Minibinder variants against integration host factor subunit alpha

The target was integration host factor subunit alpha from Acetobacteraceae.

Target sequence: MACYPRSMSTVTRASLVEQIYTQVGLSRSDSTALLEAVLETMGQTLETGETVKISGFGTFMVRKKGRRSGRNPKTGVEIPILPRSVIVFRPSQILRAKANGQELTTETDVDLDE

Starting binder sequence, the first reference: SEFREKLLEAVDEFEKEVERIAEGSPDPEAAEQARKDMKEMAELQRKLIKNSEDLTFIIGFFIISLAFYEAVKRRLQ

This is the structural model for those sequences.
């Protein structure tokens, strides 16, 4: 696990653990375990190309691009352009509302004429 | 607050790191996509950090964004 879980600086990780501890109320041990589990699970899922949907936040999708083959003009040998993936994030409506300082409720969605 | 300021600084650092890696990437289309995606994510993070009163939600999204950042970085390298 030495390579992947180090996705952020130690100072930032420690700060998040402290805030989970103080603001959420989990122990430091549970806060660390939660942080590591989220980072590892999301990272592994995205690495395989699977979609990560997180209720209230949004959806991370992996899209493949670059299906064309390149050809070396000197040798004529066809060189495949390696497939690449792009990660696309689609924010949820809840996330967008909170980012704009709003609170989204079910009454906001009720019976609005089209 | 001091926590919100630390988060805003971390967003700036992540955006700078992605830009550095994108500048060195051998795949210019991937680099441009990563710049666009990171810019959108960073803007959304900044808005959430500044405007929301739900600190638990802010922390949750920041954690999620770190996983996104790392995945983007790996695809550029």
């Amino acid at each position: 696990m030495a390579c992947y879980p180090r996705s952020m600086s130690t100072v930032t990780r420690a700060s998040l653990v402290e805030q989970i501890y103080t603001q959420v109320g989990l122990s430091r041990s549970d806060s660390t375990a939660l942080l590591e589990a989220v980072l590892e699970t999301m990272g592994q899922t995205l690495e395989t190309g699977e979609t990560v949907k997180i209720s209230g936040f949004g959806t991370f999708m992996v899209r493949k691009k670059g299906r064309r083959s390149g050809r070396n003009p000197k040798t004529g040998v066809e060189i495949p352009i390696l497939p690449r993936s792009v990660i696309v994030f689609r924010p949820s409506q809840i996330l967008r509302a909170k980012a704009n300082g709003q609170e989204l409720t079910t009454e906001t969605d009720v019976d609005l004429d089209e | 607050s001091e926590f919100r300021e630390k988060l805003l600084e971390a967003v700036d650092e992540f955006e700078k790191e992605v830009e550095r890696i994108a500048e060195g990437s051998p795949d210019p289309e991937a680099a441009e996509q990563a710049r666009k995606d990171m810019k959108e994510m960073a803007e959304l993070q900044r808005k959430l950090i500044k405007n929301s009163e739900d600190l638990t939600f802010i922390i949750g999204f920041f954690i999620i964004s770190l996983a996104f950042y790392e995945a983007v970085k790996r695809r550029l390298q």

All structures and binding effects described here were inferred by computation, not observed in experiments.

The first variant carried p.Phe61Trp in helix 3 of the binder, where the phenylalanine lay against target Phe57, Phe89 and Leu95. Incorporating it was predicted to reduce affinity, and the reference stayed. Tryptophan kept the same partners, but binder Leu44 lost target Leu95, so the larger ring may have crowded the surrounding packing.

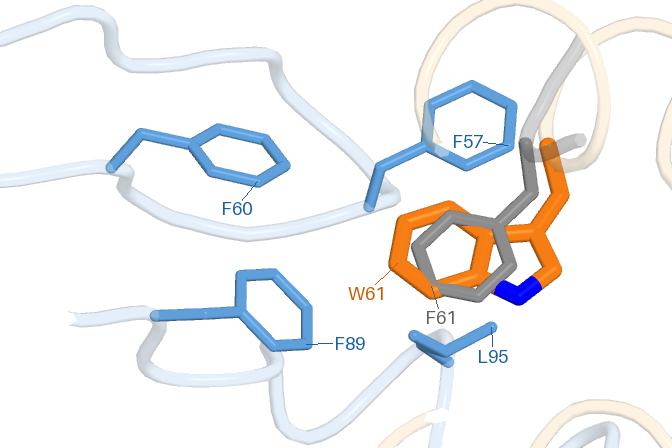
Binder p.Phe61Trp beside target Phe57, Phe60, Phe89 and Leu95, with the old side chain gray, the new one orange and target residues blue. These views use one predicted model apiece and draw its polar contacts as dashes; some don't hold up in repeat predictions, and the text doesn't count them.

In helix 2, p.Lys47Gly removed a side chain that rested on target Ala99. The modelled interaction benefited, and this variant became the reference. Glycine only grazed target Lys98 and Ala99. Elsewhere, binder Asp37 gained a hydrogen bond to the backbone of target Phe89 and binder Glu40 a salt bridge to target Arg96, while binder Glu29 lost its bridge to target Arg84. Removing a positive charge near basic target residues may have helped the helix settle.

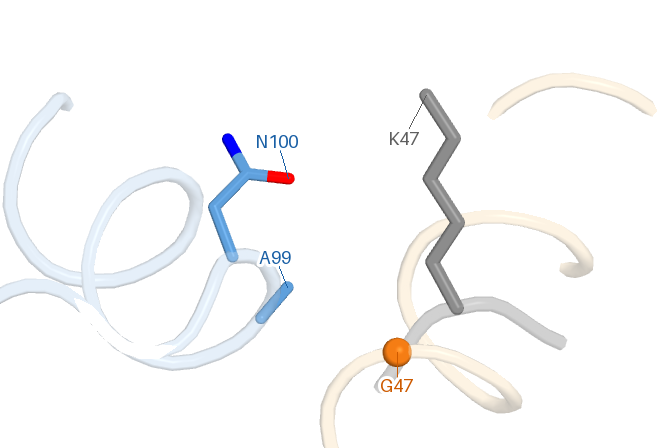
Binder p.Lys47Gly with target Ala99 and Asn100.

The mutation p.Leu66Lys replaced a helix 3 leucine that contacted target Thr12, Arg13, Leu16 and Leu39. The variant gave a large predicted affinity loss and was dropped. Lysine kept only a faint contact with target Leu39, and the binder shifted position. A positive charge probably suited neither the target's leucines nor its nearby arginine.

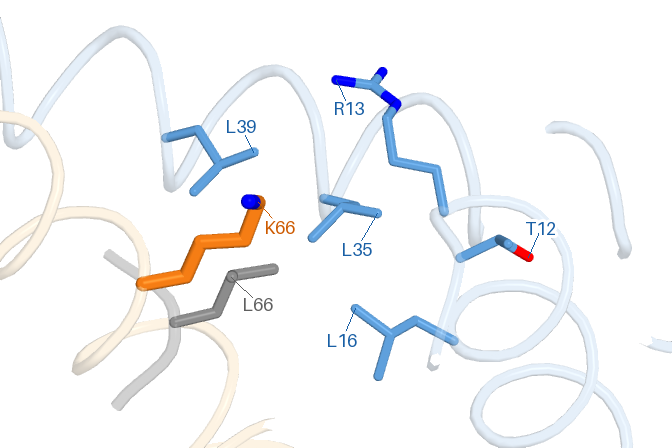
Binder p.Leu66Lys with target Thr12, Arg13, Leu16, Leu35 and Leu39.

Binder Phe57, in helix 3, sat against target Gly56, Phe57, Leu95 and Lys98. Introduced here, p.Phe57Tyr was about neutral for predicted binding and was not kept. Tyrosine retained most of the packing and hydrogen-bonded to the backbone of target Gly56. The new bond may only have repaid the cost of taking a hydroxyl out of water.

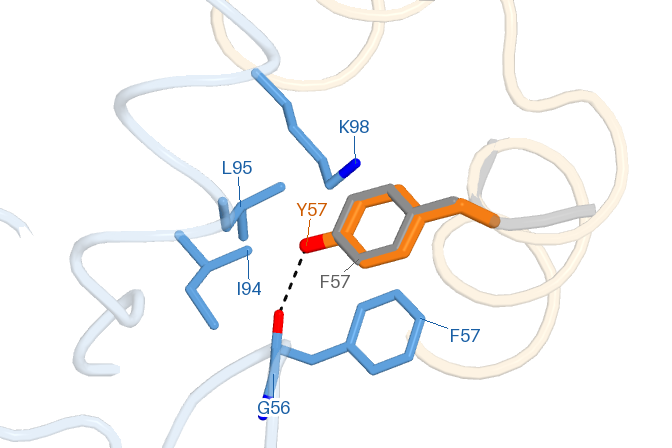
Binder p.Phe57Tyr with target Gly56, Phe57, Ile94, Leu95 and Lys98.

Next, p.Glu40Ala shortened the helix 2 glutamate that touched target Pro91 and paired with target Arg96. Incorporating it was expected to reduce affinity sharply, so the glutamate stayed. Alanine made no lasting target contact, and binder Gln33 lost target Val86 and Val88. The salt bridge probably helped hold this helix in place.

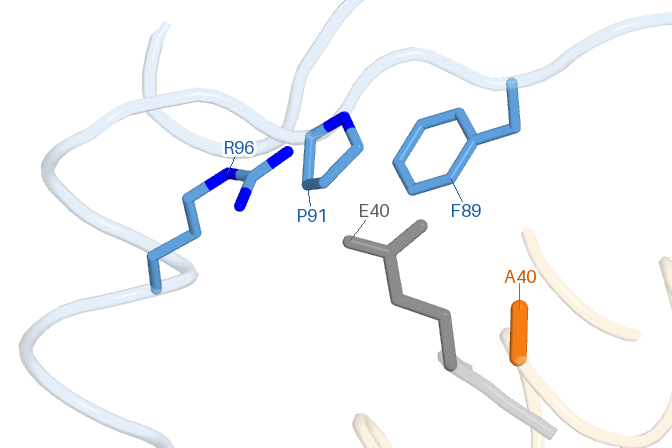
Binder p.Glu40Ala with target Phe89, Pro91 and Arg96.

In p.Arg20Met + p.Leu44Phe, the helix 1 arginine had no consistent target partner, while the helix 2 leucine met target Pro91, Leu95 and Arg96. The predicted interaction suffered badly, and neither mutation was retained. Methionine also stayed clear of the target. Phenylalanine exchanged target Leu95 for Ala99, and binder Asp37 lost its backbone hydrogen bond. The ring may have been too bulky, although neither mutation was tested alone.

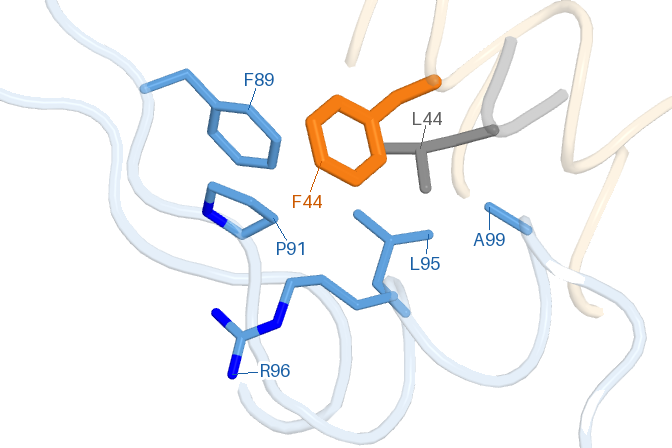
Binder p.Leu44Phe with target Phe89, Pro91, Leu95, Arg96 and Ala99.

The pair p.Ala10Ile + p.Ile64Leu changed a helix 1 alanine with no regular target contact and a helix 3 isoleucine set against target Met42, Ile54, Phe57 and Phe60. This variant gave a predicted affinity gain and became the reference. Binder Ile10 reached target Ser15, while binder Leu64 kept the old partners except Met42. Added surface at position 10 or a better fit at 64 could have been responsible, and the effects could not be separated.

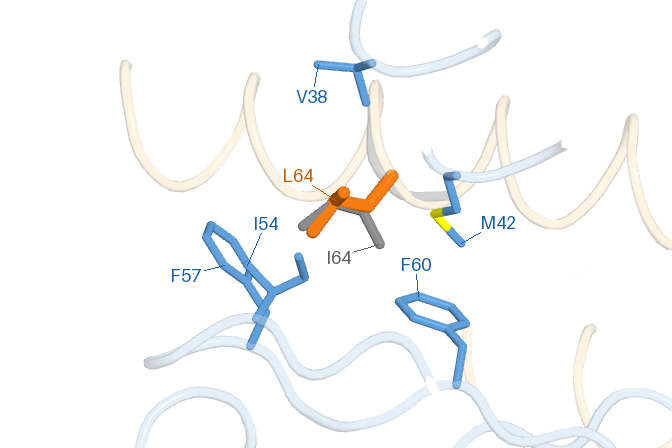
Binder p.Ile64Leu with target Val38, Met42, Ile54, Phe57 and Phe60.

On this reference, p.Phe57Tyr was tried again, with the phenylalanine still against target Gly56, Phe57, Leu95 and Lys98. It was a roughly neutral change for computed binding and was set aside. The hydrogen bond to target Gly56 returned, while binder Asp54 lost its salt bridge to target Lys98. The site appeared to accept either ring.

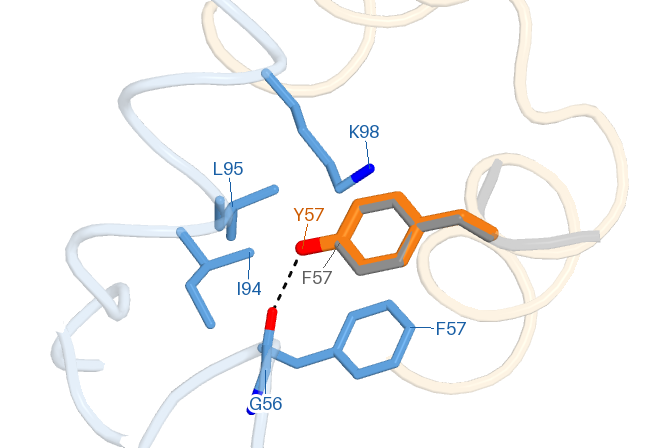
Binder p.Phe57Tyr in the updated reference, with target Gly56, Phe57, Ile94, Leu95 and Lys98.

Near the end of helix 3, p.Val72Phe + p.Arg75Asn altered residues that both touched target Ile87. The arginine also hydrogen-bonded to target Ser85 and the backbone of target Leu46. Incorporating the pair was predicted to reduce affinity, and it was dropped. Phenylalanine found no stable partner, while asparagine touched target Val86 and made a backbone hydrogen bond with target Arg84. Losing the Ile87 packing or the arginine's bonds could each have contributed.

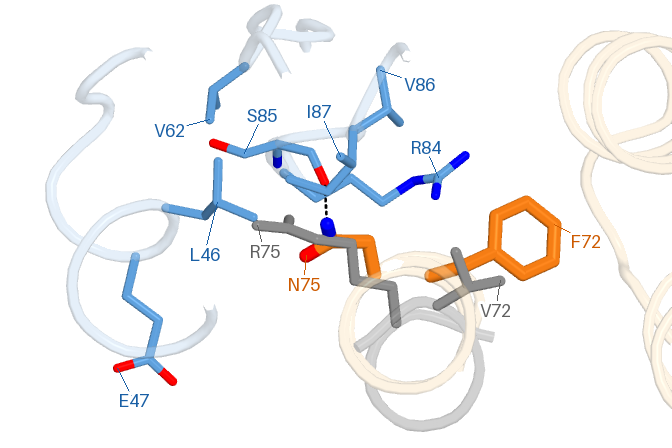
Binder p.Val72Phe + p.Arg75Asn with target Leu46, Arg84, Ser85, Val86 and Ile87.

In helix 1, p.Glu13Gln removed the charge from a residue that brushed target Met8. The modelled interaction was essentially unaffected, and the reference stood. Glutamine leaned more firmly on Met8, but neither charge nor closer contact seemed to matter much here.

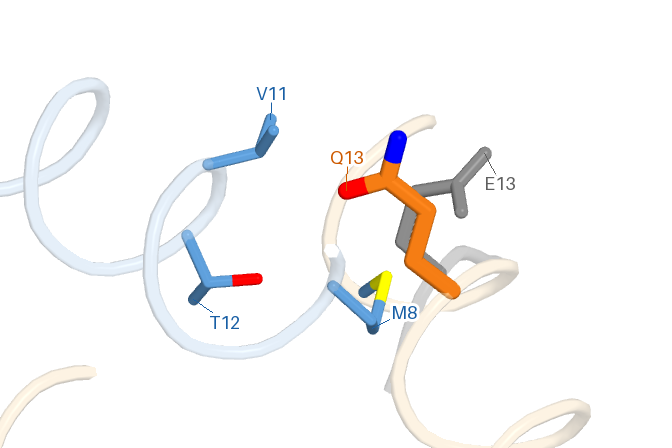
Binder p.Glu13Gln with target Met8, Val11 and Thr12.

The mutation p.Leu64Arg replaced the helix 3 leucine lying against target Ile54, Phe57 and Phe60. The variant showed a large predicted affinity loss and was discarded. No reliable binding arrangement emerged, so its contacts could not be assigned. This hydrophobic site had accommodated isoleucine and leucine but probably could not bury a charge.

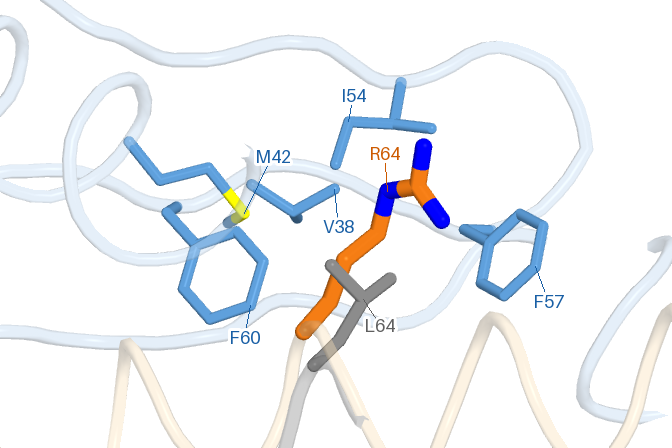
Binder p.Leu64Arg with target Val38, Met42, Ile54, Phe57 and Phe60.

Binder Asp54, in the loop before helix 3, formed a salt bridge with target Lys98. Introduced into the reference, p.Asp54Asn was about neutral for predicted binding and was not adopted. Asparagine held no persistent contact, suggesting that the bridge was worth little, as is common for ion pairs exposed to water.

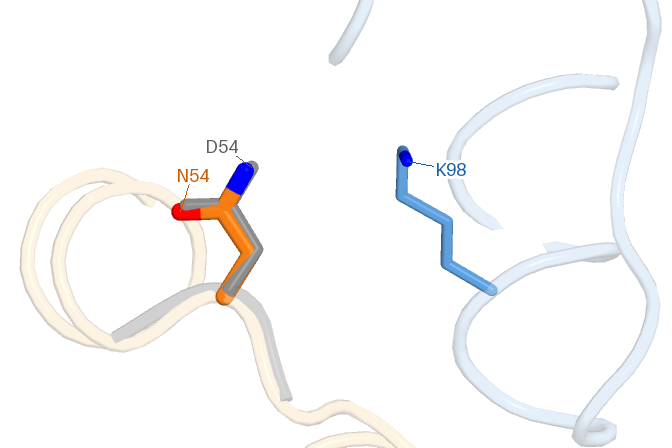
Binder p.Asp54Asn with target Lys98.

Back in helix 3, p.Leu66Val changed the leucine spanning target Thr12, Arg13, Leu16 and Leu39. Incorporating it was computed to reduce affinity, so leucine remained. Valine reached only Leu39. Together with the lysine variant, this suggested that the site needed both a nonpolar side chain and enough length to fill it.

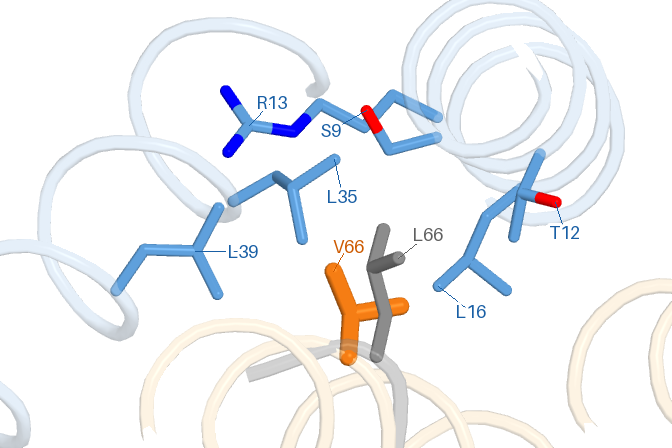
Binder p.Leu66Val with target Thr12, Arg13, Leu16 and Leu39.

Early in helix 3, p.Thr56Met lengthened a residue that made slight contact with target Val24. The predicted interaction was little affected, and the mutation was not kept. Methionine settled against Val24, but binder Gln33 lost target Val86, which may have offset any benefit.

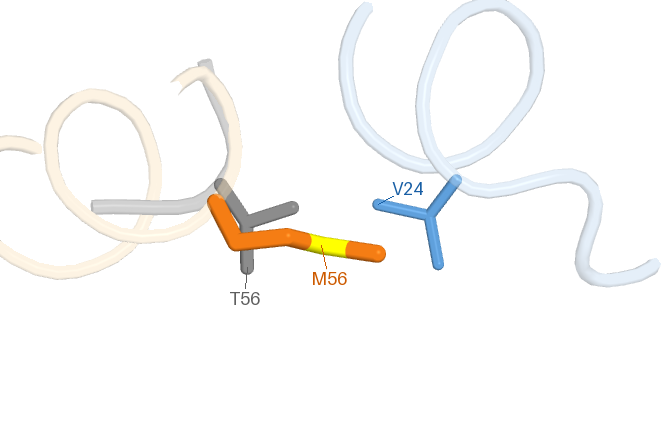
Binder p.Thr56Met with target Val24.

The mutation p.Ala71Gly removed a helix 3 methyl group that lightly touched target Leu46 and Ile87. The variant gave a predicted affinity loss and was dropped. Glycine only skimmed Ile87. Binder Glu70 lost its salt bridge to target Arg13, and binder Arg75 its hydrogen bond to target Ser85. The alanine may have steadied the helix that positioned these neighbors.

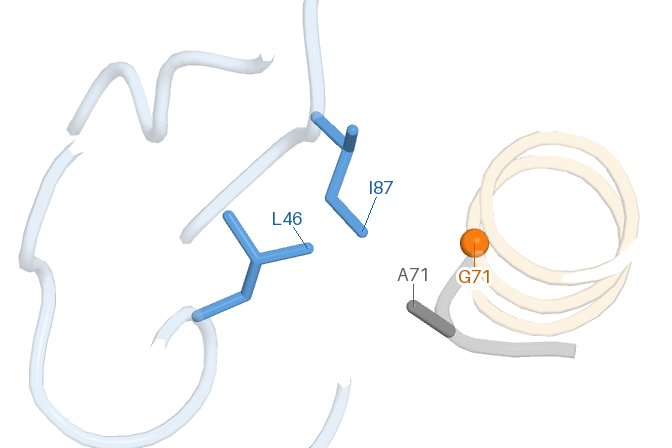
Binder p.Ala71Gly with target Leu46 and Ile87.

One turn earlier, binder Ala67 pressed against target Leu39 and Met42. Introduced here, p.Ala67Gly was an improvement for predicted binding and entered the reference. Glycine barely reached either residue. Binder Asp37 gained contact with target Val88, while binder Ile10 and Phe62 lost target Ser15 and Leu16, respectively. These contacts did not clearly explain the gain, though removing the methyl may have eased a tight fit.

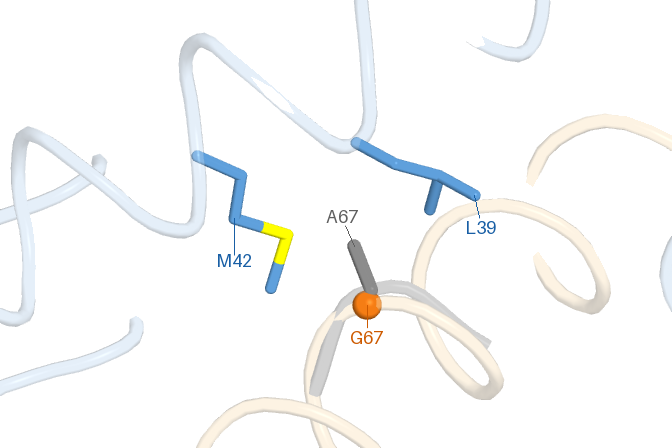
Binder p.Ala67Gly with target Leu39 and Met42.

The mutation p.Arg75Leu replaced the helix 3 arginine that lay on target Ile87 and hydrogen-bonded to target Ser85 and the Leu46 backbone. Incorporating it was predicted to reduce affinity greatly, and it was not kept. Leucine contacted target Val86 and Ile87 but could not make those bonds, and binder Asp37 lost target Val88 and Phe89. As in the asparagine-containing variant, the arginine's long polar reach was probably missed.

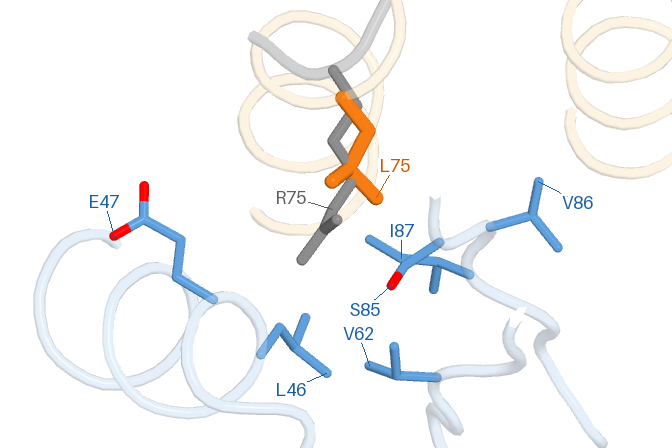
Binder p.Arg75Leu with target Leu46, Ser85, Val86 and Ile87.

The best design carried p.Ala10Ile + p.Lys47Gly + p.Ile64Leu + p.Ala67Gly. It was predicted to bind far better than the starting binder, and its interface was modelled with confidence.

Final binder sequence: SEFREKLLEIVDEFEKEVERIAEGSPDPEAAEQARKDMKEMAELQRGLIKNSEDLTFIIGFFILSLGFYEAVKRRLQ

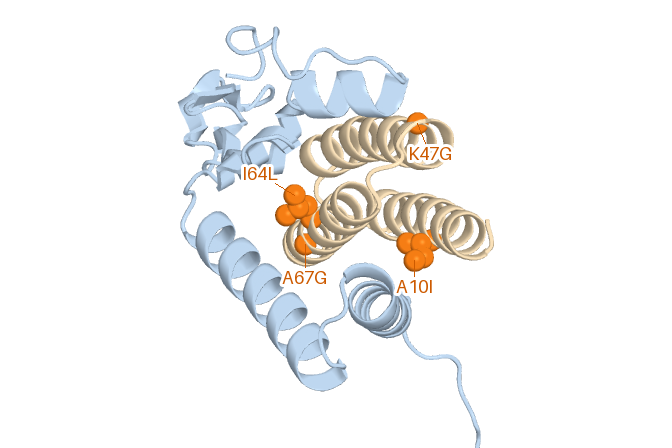
The final complex, with the target pale blue, the binder pale orange and side chains that differ from the start shown as orange spheres.

Overall, the predictions favored a closely fitted hydrophobic face on helix 3, supported by helix 2. Binder Phe57, Phe61, Leu64 and Phe68, with Met41 and Leu44, covered the target surface formed by Ile54, Phe57, Phe60, Ile87, Phe89, Pro91 and Leu95. Binder Ile63 and Leu66 met the target's helices around Leu16, Ile20, Leu35 and Leu39. The preferred side chains were phenylalanine or tyrosine at 57, phenylalanine at 61, and aliphatic residues at 64 and 66, with leucine's length at 66.

The polar contacts that appeared to matter most were binder Glu40 with target Arg96, and binder Arg75 with target Ser85 and the Leu46 backbone. Removing the charge at binder position 13 or 54, or adding bulk at 56, made little predicted difference. Glycine was favored at 47 and 67, but alanine at 71. The predictions argued against positive charge at 64 or 66, valine at 66, tryptophan at 61, loss of Glu40 or Arg75 and, less certainly, phenylalanine at 44 or 72.